The target is the RNA-binding protein Hfq from Bacillota.

Target sequence: MKNTINIQDQFLNQLRKEGIQVTVFLLNGFQLRGYIKGFDNFTVLLEVQGKQQLIYKHAISTFAPERNIHFETEQ

Starting nanobody, numbered sequentially along its chain: QVQLVESGGGLVQAGGSLRLSCAASGSLSNIILQGWYRQAPGKERELVAAIINGRIKYYADSVKGRFTISRDNAKNTVYLQMNSLKPEDTAVYYCNFIDLNLLRGRISVNTYWGKGTPVTVSS

All structures and binding effects here are computed rather than measured, so however plausible, they remain predictions.

What does Ile52Val + Ile56Arg do to predicted binding, given that in the binder's CDR2 Ile52 rests on the target's Phe25 and Thr62, while Ile56 has no lasting contact?

It strengthens it, and this design becomes the parent, the best so far, on which the next step builds. Val52 keeps the same partners, and Arg56 adds a hydrogen bond to the backbone of the target's Leu27. That bond is a plausible source of the gain, though this step cannot separate the mutations.

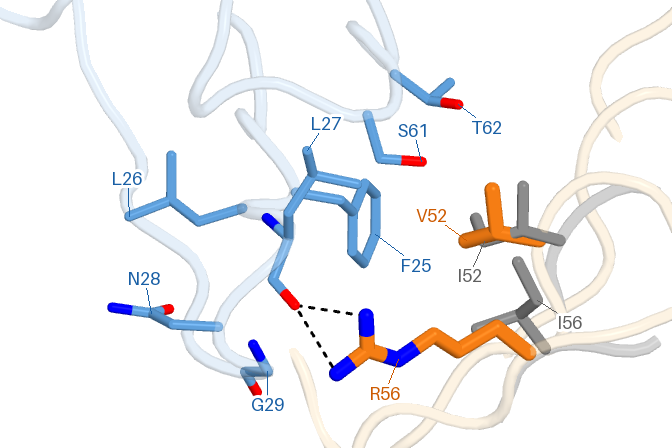
Ile52Val + Ile56Arg near the target's Phe25, Leu27 and Thr62, with old side chains gray, new ones orange and target residues blue. Only one of the repeated predictions is pictured each time, with dashes for its possible hydrogen bonds; some don't hold up in repeat predictions, and the text doesn't count them.

Where does Val52Trp + Arg56Asn stand relative to the parent, whose Val52 touches the target's Phe25 and Thr62 and whose Arg56 bonds to the Leu27 backbone?

Far behind in predicted binding. Trp52 adds a hydrogen bond to the target's Ser61, but Asn56 no longer reaches Leu27. The binder's Tyr37 and Tyr58 also lose hydrogen bonds, suggesting that the bulky indole may shift the way the binder sits.

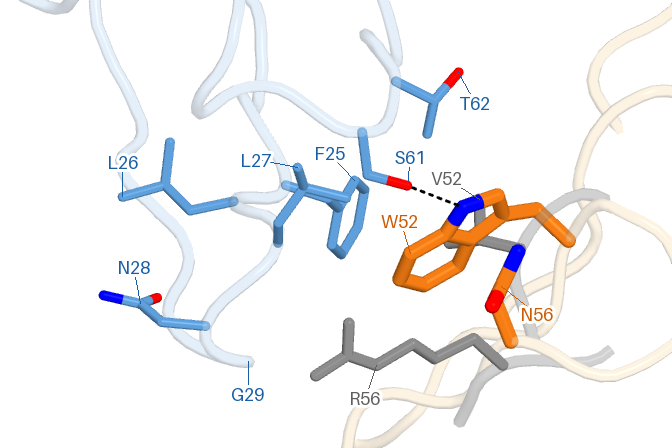
Val52Trp + Arg56Asn beside the target's Phe25, Leu27, Ser61 and Thr62.

The binder's Tyr58 lies against the target's Phe25, Gly29 and Phe30 and hydrogen-bonds to the Leu26 backbone, while Tyr59 only grazes the target's Gln31. Would Tyr58Thr + Tyr59Val give Hfq a stronger partner?

No, a weaker one is predicted. Thr58 still touches Phe25 and bonds to the Gly29 backbone, but loses Leu26 and Phe30, and Val59 makes no stable contact. A short side chain probably cannot cover the surface that the ring does.

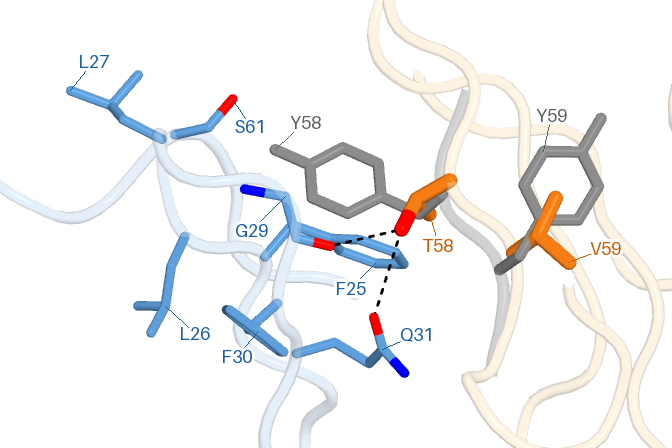
Tyr58Thr + Tyr59Val with the target's Phe25, Leu26, Gly29, Phe30 and Gln31.

Does Gly105Leu + Ile107Trp improve binding? In the binder's CDR3, Gly105 and Ile107 pair their backbones with the target's Thr73 and Phe71, and the Ile107 side chain nestles against both and Ile7.

No, modelled binding is worse. The backbone pairing survives, and Trp107 reaches the target's Gln10, Phe11 and Ile69 while leaving Thr73. The contacts do not explain the loss, although leucine may restrict a loop that benefits from glycine's flexibility.

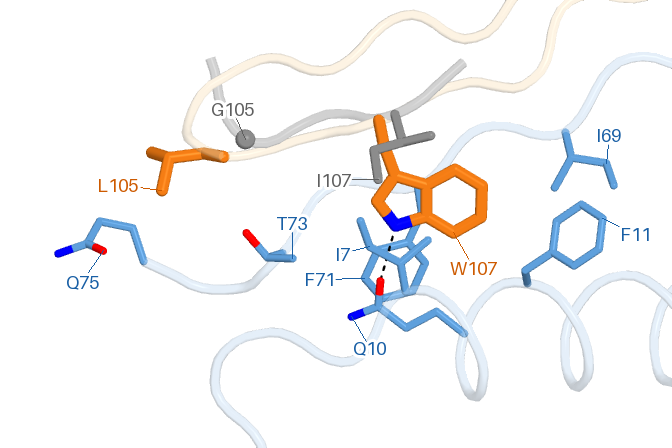
Gly105Leu + Ile107Trp near the target's Ile7, Gln10, Phe11, Phe71 and Thr73.

What follows from Tyr58Gly, at the binder residue that spans the target's Phe25, Leu26, Gly29 and Phe30?

Predicted binding becomes much weaker. Gly58 holds no lasting contact, and a new hydrogen bond from the backbone of the binder's Tyr59 to the target's Gln31 does not compensate. This lone mutation points to the tyrosine as an anchor, though glycine may also loosen the strand.

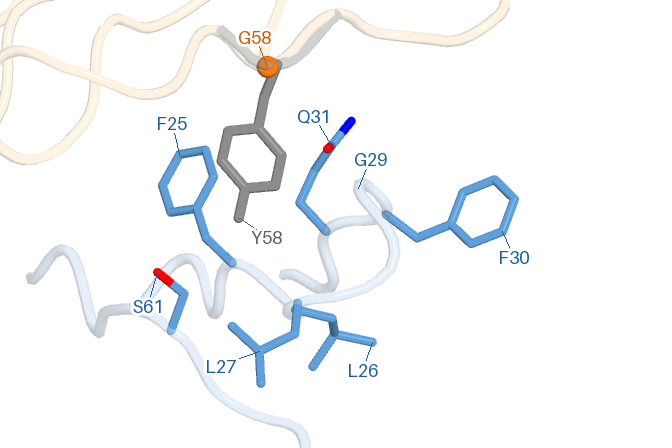
Tyr58Gly opposite the target's Phe25, Leu26, Gly29 and Phe30.

How does Arg56Tyr + Tyr58Phe rank against the parent, where these binder residues hydrogen-bond to the backbone of the target's Leu27 and Leu26, respectively?

It falls behind in the predictions. Tyr56 finds no steady partner, and Phe58 stays on the target's Phe25 and Gly29 but loses Phe30 and, lacking a hydroxyl, the Leu26 bond. Either lost backbone bond could contribute.

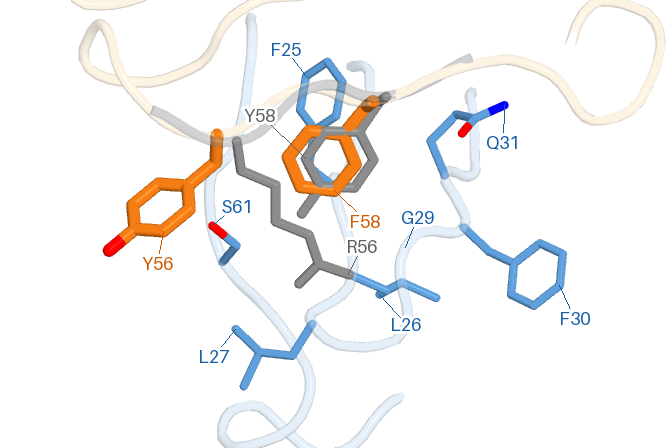
Arg56Tyr + Tyr58Phe alongside the target's Phe25, Leu26, Leu27 and Gly29.

In CDR3, the binder's Thr111 hydrogen-bonds to the target's Pro65, Arg67 and Asn68 and leans on Glu66 and Arg67. Could Thr111Ser make a stronger partner?

No, the predicted partner is equivalent, and the parent stays. Ser111 keeps much the same hold, with one bond moving from the Arg67 backbone to that of Glu66. The shared hydroxyl seems to matter more than threonine's methyl group.

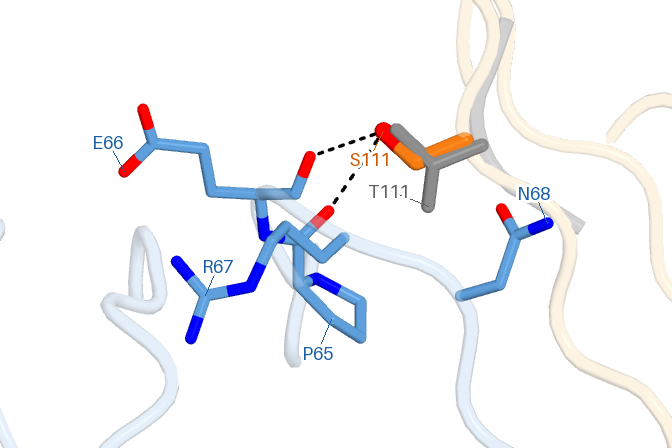
Thr111Ser at the target's loop from Pro65 to Asn68.

Does Arg56Ile + Tyr58Thr help, when the binder's Arg56 and Tyr58 grip the target's stretch from Phe25 to Phe30?

No, computed binding is far worse. Ile56 makes no lasting contact, and Thr58 again manages only the target's Phe25 and the Gly29 backbone. The drop exceeds that of the earlier Thr58 design, which kept Arg56, suggesting that both positions contribute.

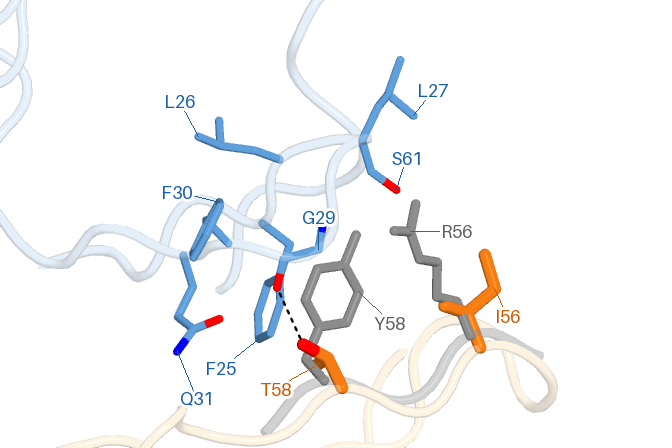
Arg56Ile + Tyr58Thr facing the target's Phe25, Leu26, Leu27, Gly29 and Phe30.

What is the effect of Arg56Phe alone, at the binder residue that bonds to the backbone of the target's Leu27?

Predicted binding weakens. Phe56 makes no stable contact, and nothing else changes notably. This isolates a contribution from arginine, probably because a long, positively charged side chain suits exposed backbone carbonyls better than a nonpolar ring does.

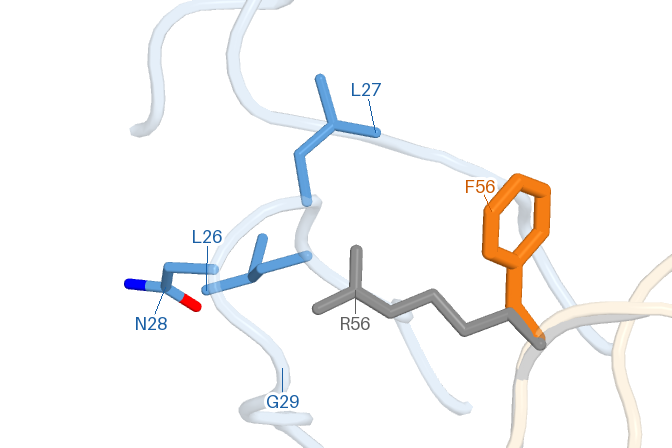
Arg56Phe next to the target's Leu26, Leu27, Asn28 and Gly29.

The binder's Ser108 brushes the target's Ile69 and His70, and Thr111 holds the loop from Pro65 to Asn68. Where does Ser108Tyr + Thr111Ser place?

Ahead in predicted binding, so both mutations enter the parent. Tyr108 settles against His70, Ser111 stays on the loop, and the binder's Ile98 gains contact with the target's Pro65. Since Thr111Ser alone was neutral, the gain probably comes from Tyr108 or from the combination.

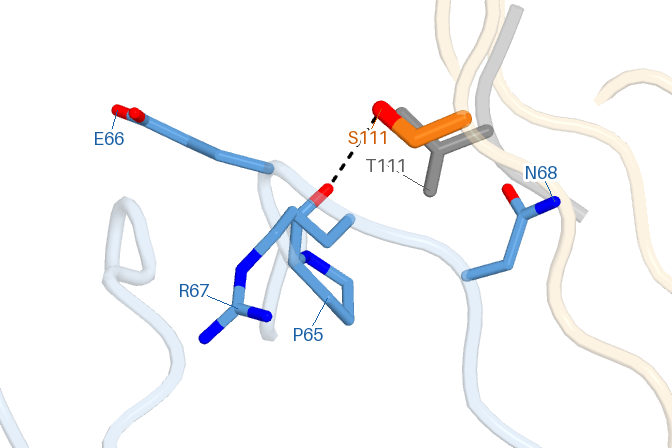
Thr111Ser, one mutation of this pair, beside the target's Pro65, Glu66, Arg67 and Asn68.

Would Leu33Asp + Val109Ile offer Hfq a stronger partner? Leu33, in the binder's CDR1, touches the target's Phe25, while Val109 sits on its Pro65 and Ile69 and pairs with the Ile69 backbone.

No, a far weaker one is predicted, and the complex cannot be modelled with confidence. There are no reliable contacts to interpret, but burying a charged aspartate against Phe25 is likely more costly than adding a carbon to valine.

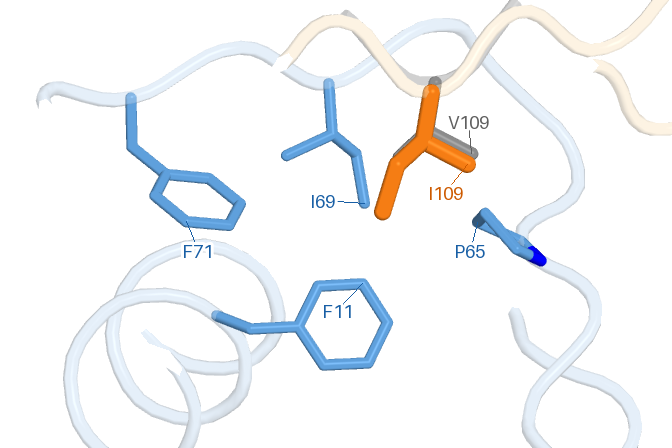
Val109Ile, one mutation of this pair, with the target's Phe11, Pro65, Ile69 and Phe71.

Is binding any better with Arg56Lys + Asn110Tyr, which replaces the binder residues touching the target's Leu27 backbone and Asn68?

No, it is predicted to stay about the same, and the parent is kept. Lys56 only skims the target's Leu27 and Gly29, and Tyr110 hardly meets Asn68. Losing the steady bond costs little here, so positive charge at position 56 may count as much as the bond itself.

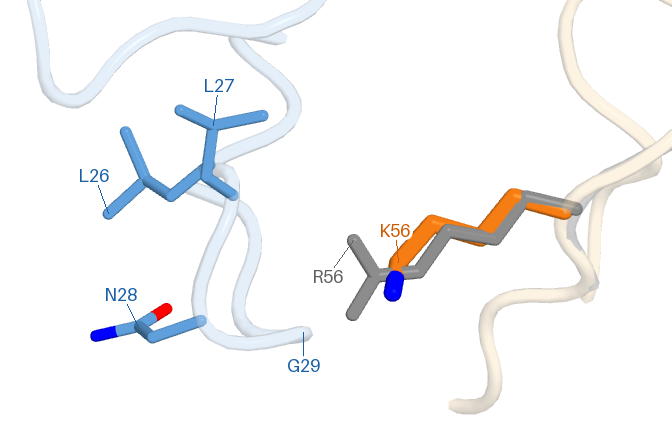
Arg56Lys, one mutation of this pair, near the target's Leu27 and Gly29.

What comes of Arg56Lys + Ser111Arg, given that the binder's Arg56 bonds to the target's Leu27 and Ser111 fits against its loop from Pro65 to Asn68?

Modelled binding becomes much weaker. Lys56 does bond to Leu27 this time, but Arg111 loses the packing on Glu66 and Arg67. The binder's framework residues Tyr37 and Arg45 also lose their bonds to the target's Thr23 and Arg33. With lysine tolerated in the previous step, the likelier cause is a bulky Arg111 displacing the binder.

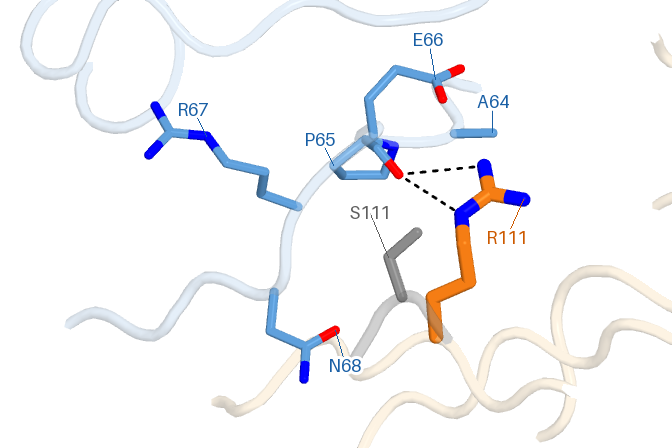
Ser111Arg, one mutation of this pair, by the target's Pro65, Glu66, Arg67 and Asn68.

Where does Leu100Phe stand against the parent, whose CDR3 residue Leu100 has no lasting contact with Hfq?

Ahead in predicted binding, and it is carried forward. Phe100 makes no stable target contact either, but the binder's Asn53 gains a hydrogen bond to the target's Thr62, while Asn110 leaves the target's Asn68. The effect looks indirect, perhaps through better packing among the binder's own loops.

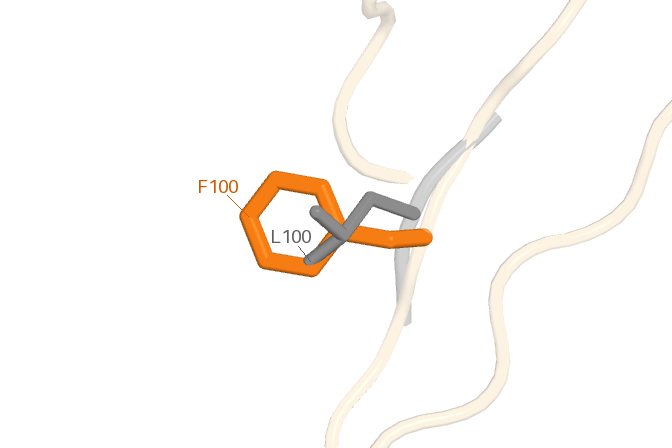
Leu100Phe, with no target residue close enough to be drawn.

The binder's Asn30 has no steady partner, and Val109 lies on the target's Pro65 and Ile69. Does Asn30Arg + Val109Ile yield a stronger partner?

No, an equivalent one in the predictions, so neither mutation is kept. Arg30 also goes unpartnered, while Ile109 retains the backbone pairing and trades side-chain contact with Ile69 for the target's Phe11. This tolerance further implicates Leu33Asp in the earlier collapse.

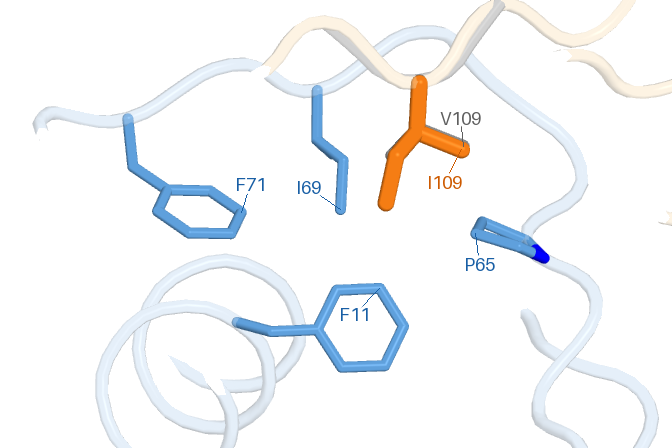
Val109Ile, one mutation of this pair, among the target's Phe11, Pro65, Ile69 and Phe71.

Does Tyr108Asn, at the binder residue resting on the target's His70, raise binding?

No, computed binding is about the same, and Tyr108 stays. Asn108 only grazes the target's Ile69 and His70, and the binder's Arg106 loses its salt bridge to the target's Glu72. Neither that bridge nor the ring appears essential, so packing on His70 is an incomplete explanation of the earlier gain.

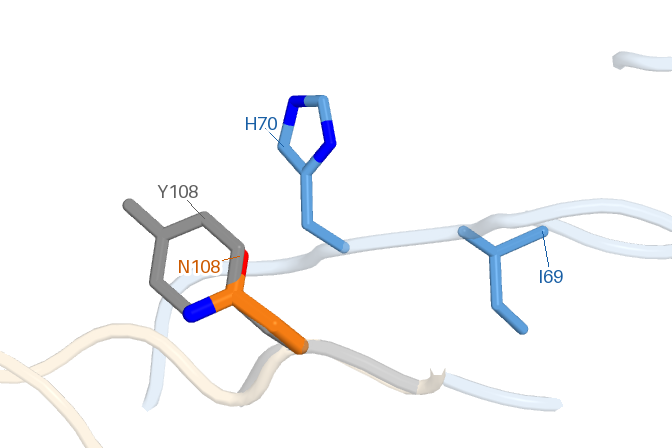
Tyr108Asn beside the target's Ile69 and His70.

What does Ile107Asp + Asn110Gln do, considering that the binder's Ile107 is tucked against the target's Ile7, Phe71 and Thr73, while Asn110 scarcely reaches its Asn68?

Predicted binding becomes far weaker, and no trustworthy model of the complex emerges. Aspartate is the likelier cause, since it would bring a charge into a largely nonpolar site, whereas glutamine is a mild change at a marginal contact.

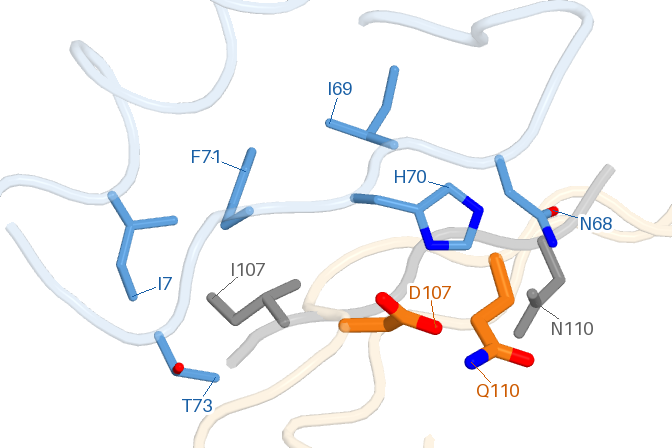
Ile107Asp + Asn110Gln with the target's Ile7, Asn68, Phe71 and Thr73.

How does Arg106Thr + Ser111Tyr compare with the parent, where Arg106 lies along the target's His70, Phe71 and Glu72, forming a salt bridge with the last, and Ser111 bonds to the target's Pro65, Glu66 and Asn68?

It is predicted to be far behind. Thr106 swaps the salt bridge for a hydrogen bond, and Tyr111 packs on the loop but loses the bonds to Pro65 and Glu66. The same framework bonds disappear as with Arg111, again suggesting that bulk here shifts the binder, though Thr106 may share the blame.

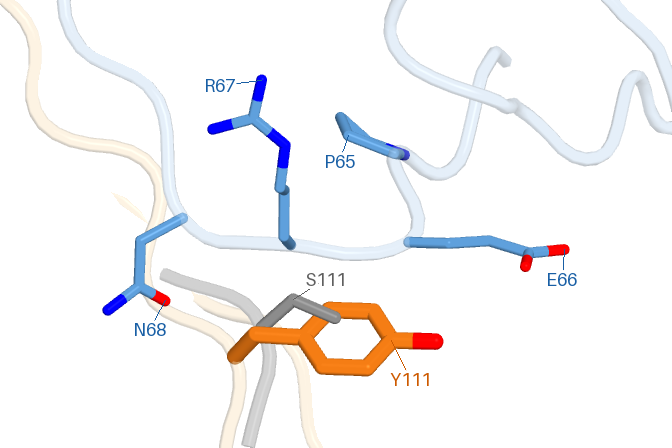
Ser111Tyr, one mutation of this pair, against the target's loop from Pro65 to Asn68.

Would Tyr58Leu give Hfq a stronger partner than the parent, whose tyrosine covers the target's Phe25, Gly29 and Phe30 and bonds to the Leu26 backbone?

No, a weaker one is expected. Leu58 keeps Phe25 and Gly29 but loses Phe30 and the hydrogen bond. The penalty is smaller than with glycine, suggesting that nonpolar bulk does part of tyrosine's job.

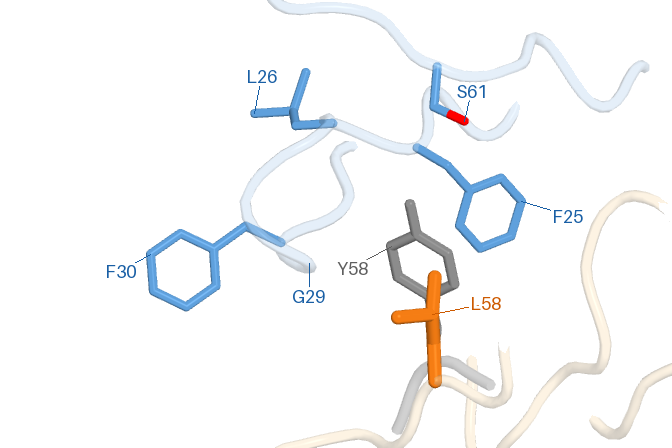
Tyr58Leu near the target's Phe25, Leu26, Gly29 and Phe30.

Which design is best overall?

It is the one carrying Ile52Val + Ile56Arg + Leu100Phe + Ser108Tyr + Thr111Ser, which has a confidently modelled interface and is predicted to bind far better than the start.

Its sequence: QVQLVESGGGLVQAGGSLRLSCAASGSLSNIILQGWYRQAPGKERELVAAIVNGRRKYYADSVKGRFTISRDNAKNTVYLQMNSLKPEDTAVYYCNFIDFNLLRGRIYVNSYWGKGTPVTVSS

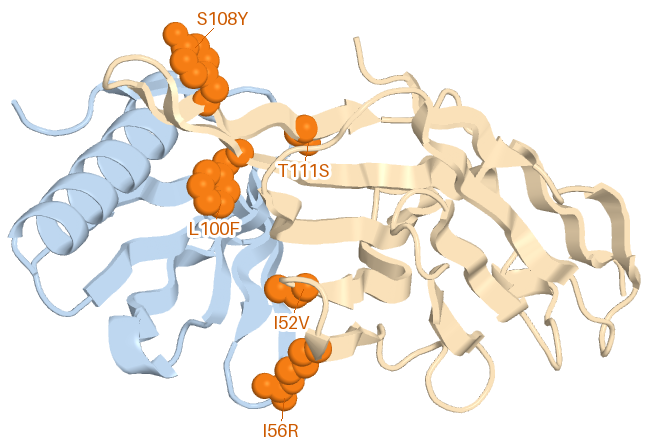
The final complex, with the target pale blue, the binder pale orange and the side chains that differ from the start as orange spheres.

So what does Hfq want from a binder?

The predictions favor a nonpolar cover for the target's Phe25, supplied by the binder's Leu33, Leu47, Ala50, Val52 and Tyr58. Position 58 does best with tyrosine, which both packs and bonds to the target's backbone, and position 56 with a long, positive side chain.

They also favor a CDR3 that pairs its backbone with the target's Ile69, Phe71 and Thr73, with isoleucine at binder position 107, valine or isoleucine at 109, and a small hydroxyl side chain at 111. Phenylalanine at 100 helps without a steady target contact, while 108 accepts tyrosine or asparagine.

The changes to avoid are replacing Tyr58 and putting a nonpolar residue at 56. On the less certain evidence of paired mutations, the predictions also disfavor negative charge at 33 or 107 and bulky side chains at 52, 107 or 111, especially where the framework's hydrogen bonds to the target's Thr23 and Arg33 are lost.